The target is a BTB domain-containing protein from Glomeromycetes fungi, possibly just one domain of the full protein. Its binding site consists of strands, neighbouring helices and connecting loops, and the binder is a 120-residue nanobody.

Target sequence: MTTTTTTTTTTQFLPLDQFVPDLQNVDFQGHLQLIDGIPINYILEKLHNLGPSYYNDKSTADTELHIKGYNKNPFFVHKEYLILQSNFFQKVFKNLTSGDVVTIGLPFPQNFEPILEYLYDGNDDKLYESLDADNYKKIWENVKYLGLGVKAVAVCEAFQEYSET

Starting nanobody: QVQLQESGGGLVQAGGSLRLSCAASGSTSSVRFYGWYRQAPGKEREQVAGIFGDIFEVYADSVKGRFTISRDNDTVYLQMNSLKPEDTAVYYCAAATGEDWRRPSDMDYWGQGTQVTVSS

This is the structural model for those sequences.
């Protein structure tokens, strides 16, 4: 009998709902919010640290998301990453059941994925570096349409200020 | 105040297609959500697809990639492709004027239903 001790590193992620309280009517327009006494920015920090491991992962996602007119559908998404950072998605997910398929429209569908990545990783520099003269207004219109918070808007504003100098 | 009239049901072989239509009339400007529901004998009525204004569409997992909801003014369509025998049911158009749109009890108006039968 071989007595090989194998240390199995489990990369199993805990269900996201264990880390995110039930969130209704949260205002994301630049306001610091508390959820069960915990600052929402602390919850988002934890989610963003985990985000790259969850991004577009069908096995953990609760919703299949399609962007009307986009040719790289679908996206496999997790409600917590969306509803805490987007007034639009908060409304969409209010009535959704796990396993649903949702199709949404955007002002500029082809400019969606950098925004979704940002919702998962919270990386302002990465979002900024994805902007160029041709796309930044389109991404900004999508950011406004989705009702993202002041940090995402500030990234677009910073690029505009740079491009005008 | 809203009347819904379905059409387009019928008998089709497995793998075939049908397009259901729902003509809405009356106070249609108050409608926020149109849904297609289906009910097979002995089963509960279930939502298969819905459209919320010009904002989003939702589909049950059981029909994804096969069914497409669309709206042109006051006419709502359900394009049903790659039909299976388990899609056999009475299909109902429904409309909601409130913000809730999932359950049959959230719907304010119902059509009379149209039969879809998918034979093997």
């Amino acid at each position: 009998m071989t007595t090989t001790t194998t240390t199995t590193t489990t990369t199993q992620f805990l269900p996201l709902d264990q880390f995110v309280p039930d969130l209704q009517n949260v205002d994301f327009q630049g306001h610091l919010q508390l959820i069960d006494g915990i600052p929402i920015n602390y919850i988002l920090e934890k989610l963003h640290n985990l985000g790259p491991s969850y991004y577009n992962d069908k096995s953990t996602a609760d919703t299949e998301l399609h962007i009307k007119g986009y040719n790289k559908n679908p996206f496999f998404v997790h409600k917590e990453y969306l509803i805490l950072q987007s007034n639009f998605f908060q409304k969409v997910f209010k009535n959704l059941t796990s396993g649903d398929v949702v199709t949404i429209g955007l002002p500029f569908p082809q400019n969606f994925e950098p925004i979704l990545e940002y919702l998962y990783d919270g990386n302002d520099d990465k979002l900024y570096e994805s902007l160029d003269a041709d796309n930044y207004k389109k991404i900004w219109e999508n950011v406004k349409y989705l009702g993202l918070g002041v940090k995402a808007v500030a990234v677009c504003e910073a690029f505009q200020e740079y491009s005008e100098t | 105040q809203v009347q819904l009239q379905e059409s387009g049901g019928g008998l089709v072989q497995a793998g075939g297609s049908l397009r259901l239509s729902c003509a809405a009339s009356g106070s249609t400007s108050s409608v926020r959500f149109y849904g297609w529901y289906r009910q097979a004998p002995g089963k509960e009525r279930e939502q298969v697809a819905g459209i919320f204004g010009d904002i989003f569409e939702v589909y049950a997992d059981s029909v994804k990639g096969r069914f497409t909801i669309s709206r042109d003014n006051d006419t709502v369509y359900l394009q049903m492709n790659s039909l299976k025998p388990e899609d056999t049911a009475v299909y109902y158009c429904a409309a909601a004027t409130g913000e809730d749109w999932r359950r049959p009890s959230d719907m304010d108006y119902w059509g009379q239903g149209t039969q879809v039968t998918v034979s093997s």

All structures and outcomes here are computed predictions, with no experimental check. Residues are numbered sequentially along each chain, not by an antibody scheme.

At the start, the binder's CDR2 pairs backbone to backbone with target Val101 and Thr103. CDR3 meets target Lys94, Asn95 and Leu96, while framework Lys64 forms a salt bridge with target Glu64.

## Step 1: I55Y, F56W, Y59T

In CDR2, Ile55 rests against target Phe88, Phe56 touches target Val92 and Val102, and Tyr59 shares a backbone hydrogen bond with target Val101. The triple mutation is worth a look, because it improves predicted binding, and it becomes the best design so far.

Tyr55 reaches target Tyr145 and the backbone of Gly105, Trp56 covers target Phe88, Lys91, Val92 and Ile104, and Thr59 keeps the backbone bond. Better coverage of this largely hydrophobic patch may help, but no single mutation can be credited.

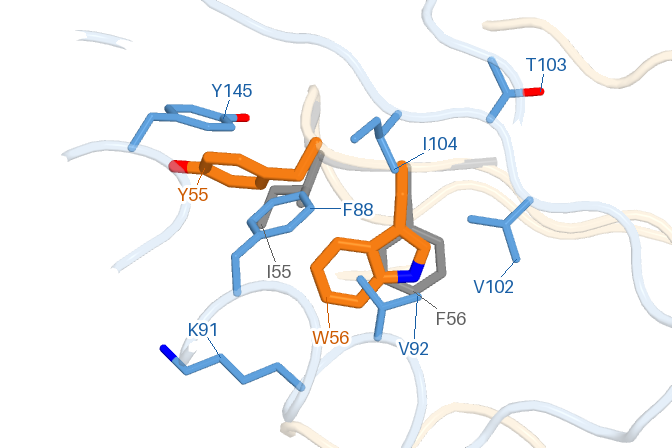
F56W and I55Y near target Phe88, Val92, Ile104 and Tyr145, with old side chains gray, new ones orange and target residues blue. Each close-up shows one of several predicted models, with close polar atoms joined by dashes; some don't hold up in repeat predictions, and the text doesn't count them.

## Step 2: E57L

Glu57 in CDR2 forms a salt bridge with target Lys68 and a backbone bond with target Thr103. Here is the call for E57L: predicted binding is sharply down.

The variant cannot be placed reliably on the target and is dropped. Leucine cannot pair with lysine's positive charge, so the lost salt bridge is a likely cause.

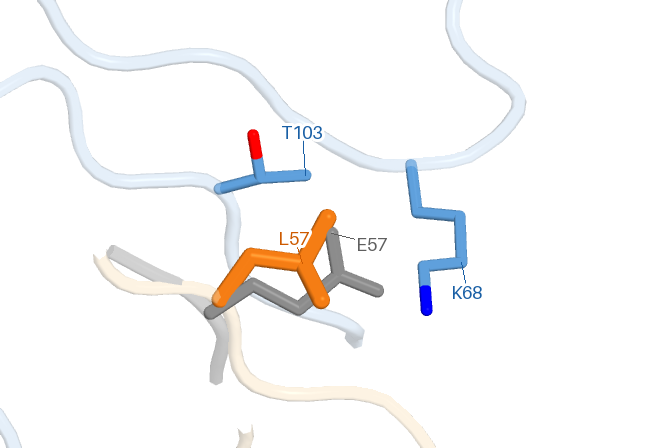
E57L laid onto the earlier design's pose, beside target Lys68 and Thr103.

## Step 3: R102K

In the best design so far, CDR3 Arg102 lies against target Asn95. If R102K is introduced, binding is expected to improve, so the mutation is kept.

Lys102 retains that contact and adds a hydrogen bond to target Thr97 and a salt bridge to target Asp100. Binder Trp101 also gains a hydrogen bond to target Asn95. Lysine's compact charged tip may fit this loop better than arginine's broad one.

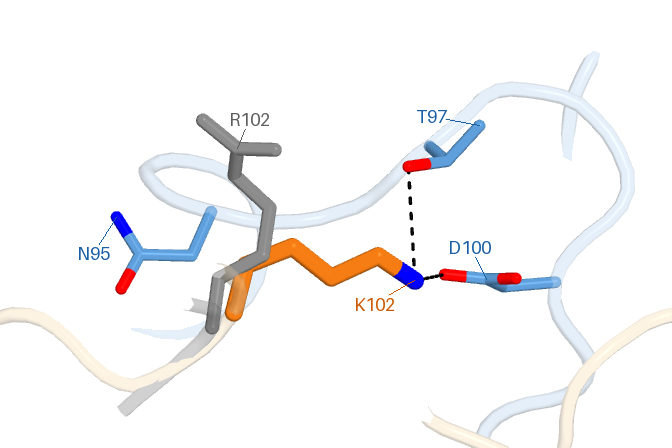
R102K with target Asn95, Thr97 and Asp100.

## Step 4: E57T, K102R

Binder Glu57 pairs with target Lys68, while Lys102 contacts target Asn95, Thr97 and Asp100. The variant assessed here carries E57T and K102R, and its predicted binding is far weaker than that of the best design so far.

Thr57 keeps the backbone bond to target Thr103 but has no salt bridge. Arg102 still reaches target Asp100 but misses Thr97. Both losses may contribute, and neither mutation is kept.

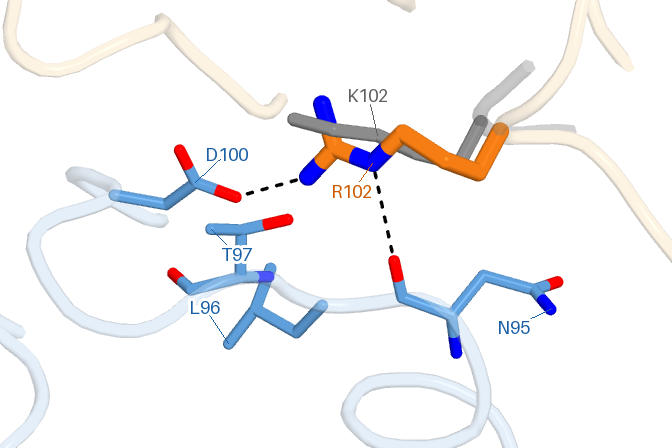
K102R beside target Asn95, Leu96, Thr97 and Asp100.

## Step 5: Y55L, K102R

Binder Tyr55 now touches target Phe88 and bonds to the Gly105 backbone, while Lys102 meets target Asn95, Thr97 and Asp100. Y55L with K102R merits a look, because it impairs modelled binding.

Leu55 only grazes the target, whereas Arg102 keeps all of lysine's partners. The looser fit at 55 may matter, but the pair also undoes the favourable mutation of step 3. Both are set aside.

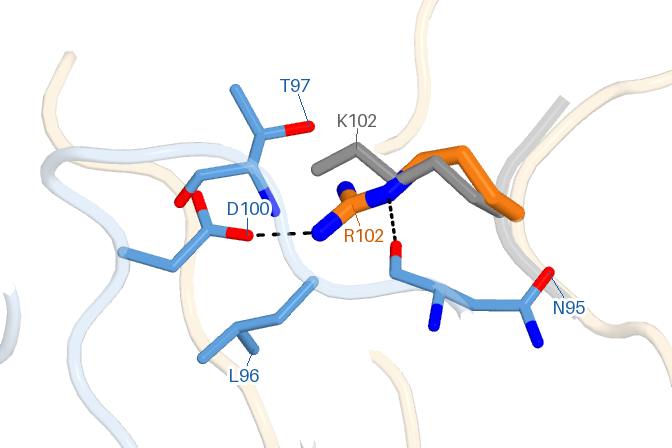
K102R among target Asn95, Leu96, Thr97 and Asp100.

## Step 6: T59A, D100G

Binder Thr59 pairs with the backbone of target Val101. The binder's own Asp100, in CDR3, forms a salt bridge with target Lys94 and a hydrogen bond with target Asn95. The call for T59A with D100G is that computed binding is far down.

No dependable pose emerges, and the pair is discarded. Alanine can still make backbone bonds, so suspicion falls on glycine's lack of charge and added flexibility.

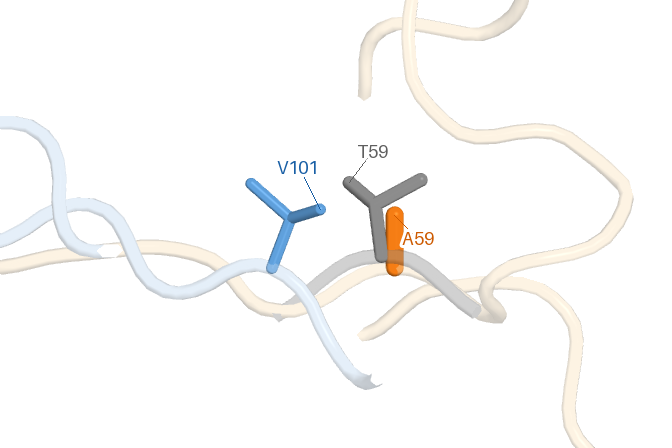
T59A overlaid on the earlier design's pose, next to target Val101.

## Step 7: W101K

Trp101 in CDR3 lies against target Asn95 and Leu96 and hydrogen bonds to the former. If W101K is introduced, binding is predicted to weaken greatly.

Lys101 finds no lasting contact, and its binder neighbours lose bonds to target Asn95, Thr97 and Asp100. The large indole ring probably seats this whole stretch of CDR3. Tryptophan stays.

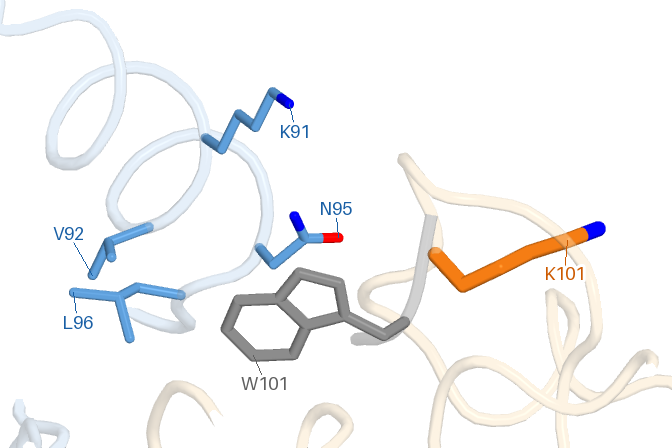
W101K with target Lys91, Val92, Asn95 and Leu96.

## Step 8: D100G

Binder Asp100, the partner of target Lys94 and Asn95, now changes alone. The D100G variant is assessed here, and its modelled binding is much weaker than that of the best design so far.

Gly100 makes no stable contact, binder Trp101 loses its hydrogen bonds to target Asn95, and binder Trp56 leaves target Lys91. Aspartate, which is retained, likely supplies both charge pairing and loop shape. This mutation alone could account for step 6.

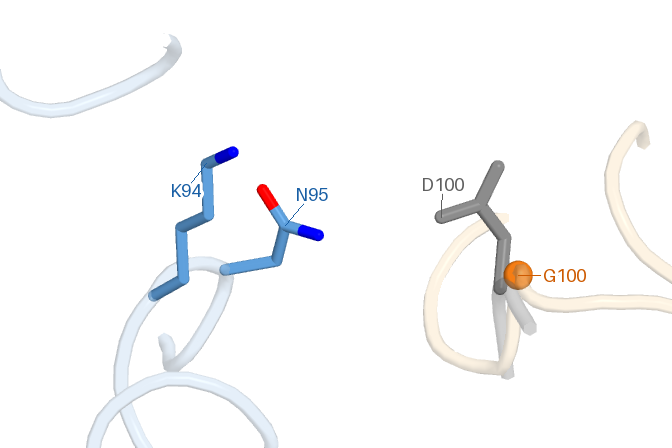
D100G near target Lys94 and Asn95.

## Step 9: E57D, D100L

Binder Glu57 and Asp100 pair with target Lys68 and Lys94, respectively. E57D with D100L is of interest because it severely impairs predicted binding.

The binder's placement becomes uncertain, and neither mutation is kept. Leucine removes one charge, and the shorter aspartate may hold the other too far from its lysine, but their effects cannot be separated.

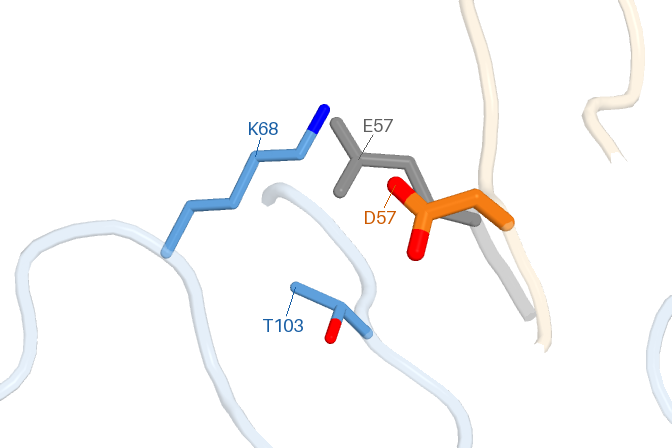
E57D with target Lys68 and Thr103.

## Step 10: Y55I, E57T

Binder Tyr55 meets target Phe88 and Gly105, and Glu57 meets target Lys68 and Thr103. Here is the call for Y55I with E57T: predicted binding is down.

Contacts with target Phe88 and Thr103 survive, but the Gly105 bond and Lys68 salt bridge go, and binder Trp56 loses target Lys91. The missing charge at 57 is again a plausible cause. The pair is dropped.

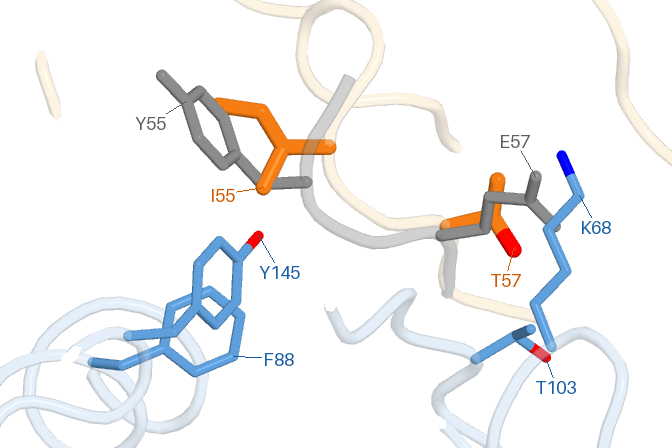
Y55I and E57T beside target Lys68, Phe88, Thr103 and Tyr145.

## Step 11: Y55H, T59V, K102R

Binder Tyr55 touches target Phe88 and Gly105, Thr59 pairs with target Val101, and Lys102 reaches target Asn95, Thr97 and Asp100. If all three mutations are introduced, binding is expected to weaken greatly.

Both backbone bonds persist, and His55 trades target Phe88 for Tyr145. Arg102 misses target Thr97, and binder Asp100 loses its bond to target Asn95. These modest shifts do not readily explain so large a drop. The variant is discarded.

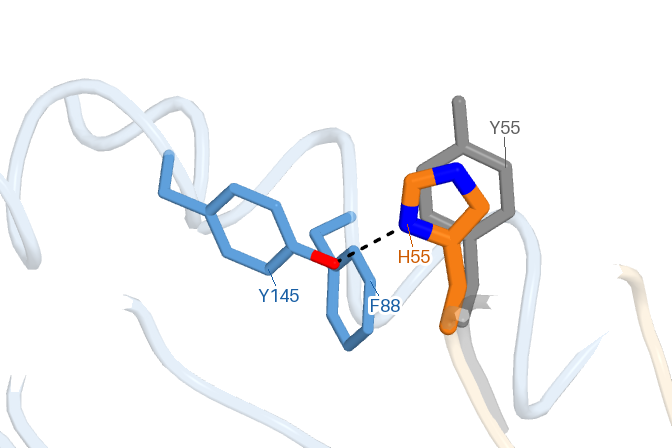
Y55H with target Phe88 and Tyr145.

## Step 12: W56Y, T59V

Binder Trp56 covers target Phe88, Lys91, Val92 and Ile104, and Thr59 bonds to target Val101. For the variant with W56Y and T59V, computed binding is stronger than that of the best design so far, and both mutations are carried forward.

Tyr56 keeps target Val92 and Ile104, and Val59 keeps the backbone bond. Binder Asp61 and Lys102 gain backbone hydrogen bonds to target Asp100 and Asn95, respectively, while some other CDR3 bonds to target Asn95 and Thr97 disappear. A smaller ring and a strand-friendly valine may seat CDR2 better, though the contacts give no clear explanation.

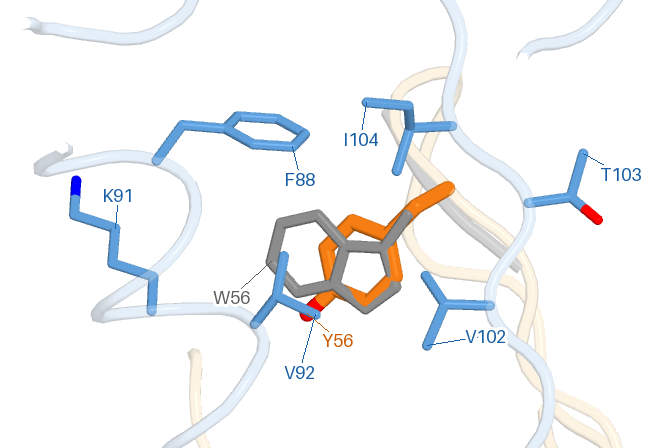
W56Y among target Phe88, Lys91, Val92 and Ile104.

## Step 13: V59G, D100L

Binder Val59 pairs with target Val101, and binder Asp100 with target Lys94. V59G with D100L deserves a look, because it badly impairs predicted binding.

There is no trustworthy pose to inspect. Glycine may loosen the CDR2 strand while leucine removes a salt bridge, and neither is kept.

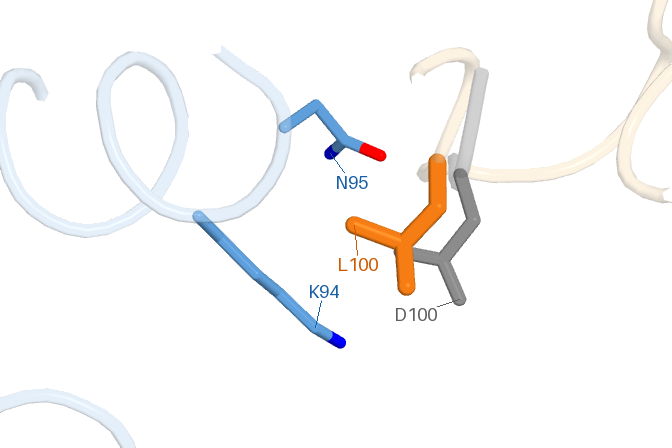
D100L laid onto the earlier design's pose, near target Lys94 and Asn95.

## Step 14: Y55I

Binder Tyr55 now lies against target Phe88 and Tyr145 and bonds to the Gly105 backbone. The call for Y55I is that modelled binding is roughly flat, so tyrosine stays.

Ile55 keeps only target Phe88, suggesting that tyrosine's other contacts add little. This points to E57T as the costlier mutation in step 10, although the surrounding sequence differs.

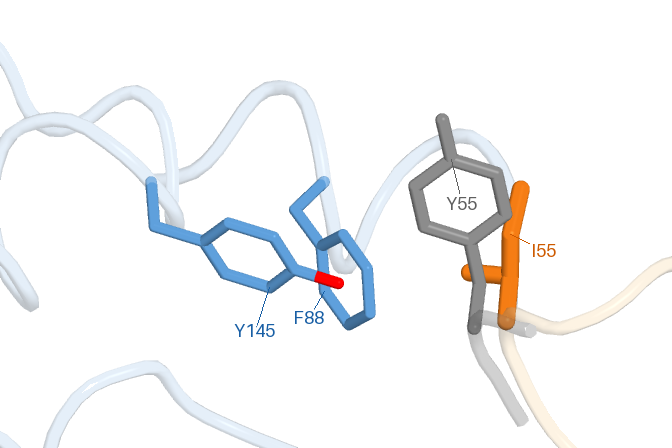
Y55I next to target Phe88 and Tyr145.

## Step 15: Y55F

This mutation removes the hydroxyl from binder Tyr55, whose side chain meets target Phe88 and Tyr145. If Y55F is introduced, binding is predicted to stay about the same.

Phe55 holds the backbone bond to target Gly105 but loses the ring packing. Neither that packing nor the hydroxyl seems essential, and the best design so far is unchanged.

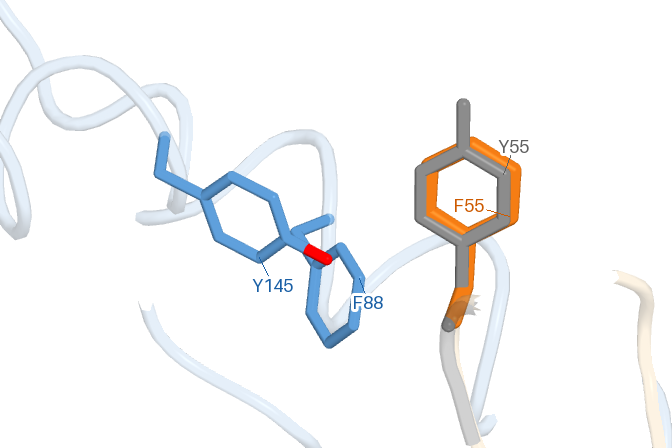
Y55F with target Phe88 and Tyr145.

## Step 16: Y55G, V59P

Binder Tyr55 and Val59 make backbone bonds to target Gly105 and Val101, respectively. With Y55G and V59P together, predicted binding is far weaker than that of the best design so far.

The complex cannot be modelled with confidence, and the pair is dropped. Proline lacks the amide hydrogen used in strand pairing, and glycine has no side chain to pack, so either could unsettle CDR2.

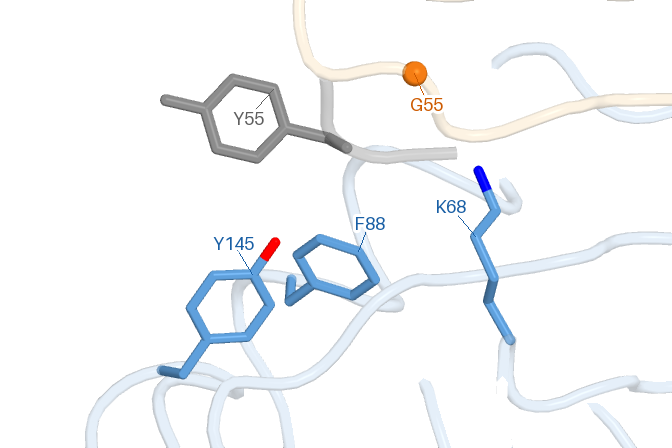
Y55G overlaid on the earlier design's pose, with target Lys68, Phe88 and Tyr145.

## Step 17: Y55G, D106H

Binder Tyr55 contacts target Phe88, Gly105 and Tyr145, while CDR3 Asp106 only brushes target Asn95. Y55G with D106H is notable because it greatly impairs computed binding.

No reliable pose results, and neither mutation is kept. Glycine at 55 is shared with step 16 and is a reasonable suspect, but Asp106 could also support the shape of CDR3.

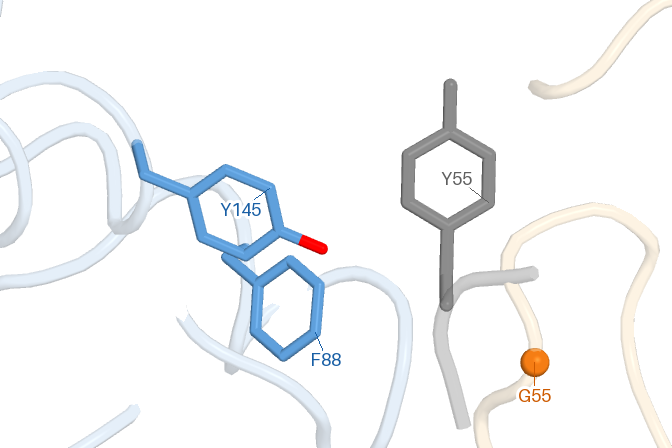
Y55G placed on the earlier design's pose, beside target Phe88 and Tyr145.

## Step 18: Y55F, D100L

Binder Tyr55 sits against target Phe88 and Tyr145, and binder Asp100 pairs with target Lys94. Here is the call for Y55F with D100L: predicted binding is steeply down.

The variant has no well-defined placement and is discarded. Since Y55F alone changes little, D100L and its lost salt bridge are the likely cause.

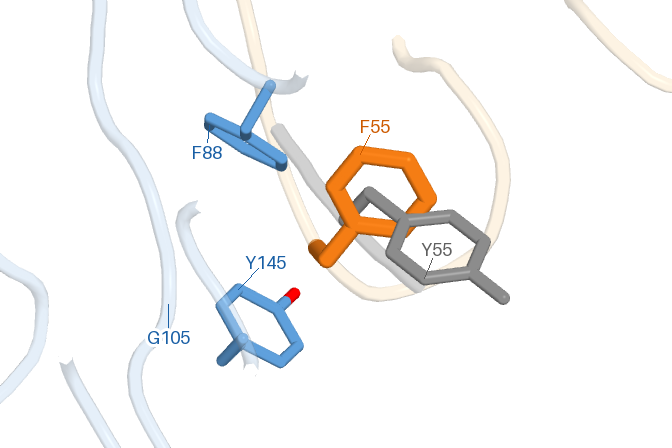
Y55F laid onto the earlier design's pose, near target Phe88, Gly105 and Tyr145.

## The final design and what the target wants

The overall best is the design from step 12, which differs from the start by I55Y, F56Y, Y59V and R102K. Its predicted binding is far better than the starting nanobody's, and its interface is modelled with confidence.

Final sequence: QVQLQESGGGLVQAGGSLRLSCAASGSTSSVRFYGWYRQAPGKEREQVAGIFGDYYEVVADSVKGRFTISRDNDTVYLQMNSLKPEDTAVYYCAAATGEDWKRPSDMDYWGQGTQVTVSS

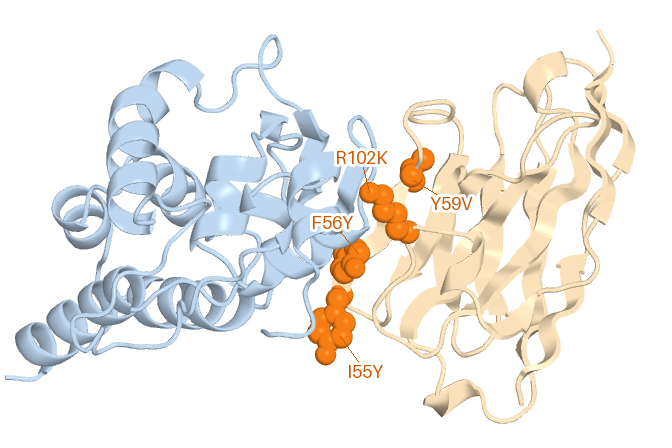
The whole final complex, with the target pale blue, the binder pale orange and side chains that differ from the start as orange spheres.

The predictions favour a CDR2 that runs along the backbone of target Val101, Thr103 and Gly105, with an aromatic residue at binder position 56 over target Val92 and Ile104. Tyr56 with Val59 is the best combination tried. Position 55 accepts tyrosine, phenylalanine or isoleucine, while variants with leucine, histidine or glycine there fare worse, though always alongside other mutations.

They also favour acidic side chains facing the target's lysines: binder Glu57 for Lys68 and binder Asp100 for Lys94. In CDR3, Trp101 supplies a broad ring against target Asn95 and Leu96, and lysine is preferred to arginine at 102. Framework Asp61 and Lys64 also contact the target but are never varied.

The changes to avoid, on these predictions, are replacing either of those two acidic anchors, swapping Trp101 for lysine and, less certainly, putting glycine or proline into the CDR2 strand.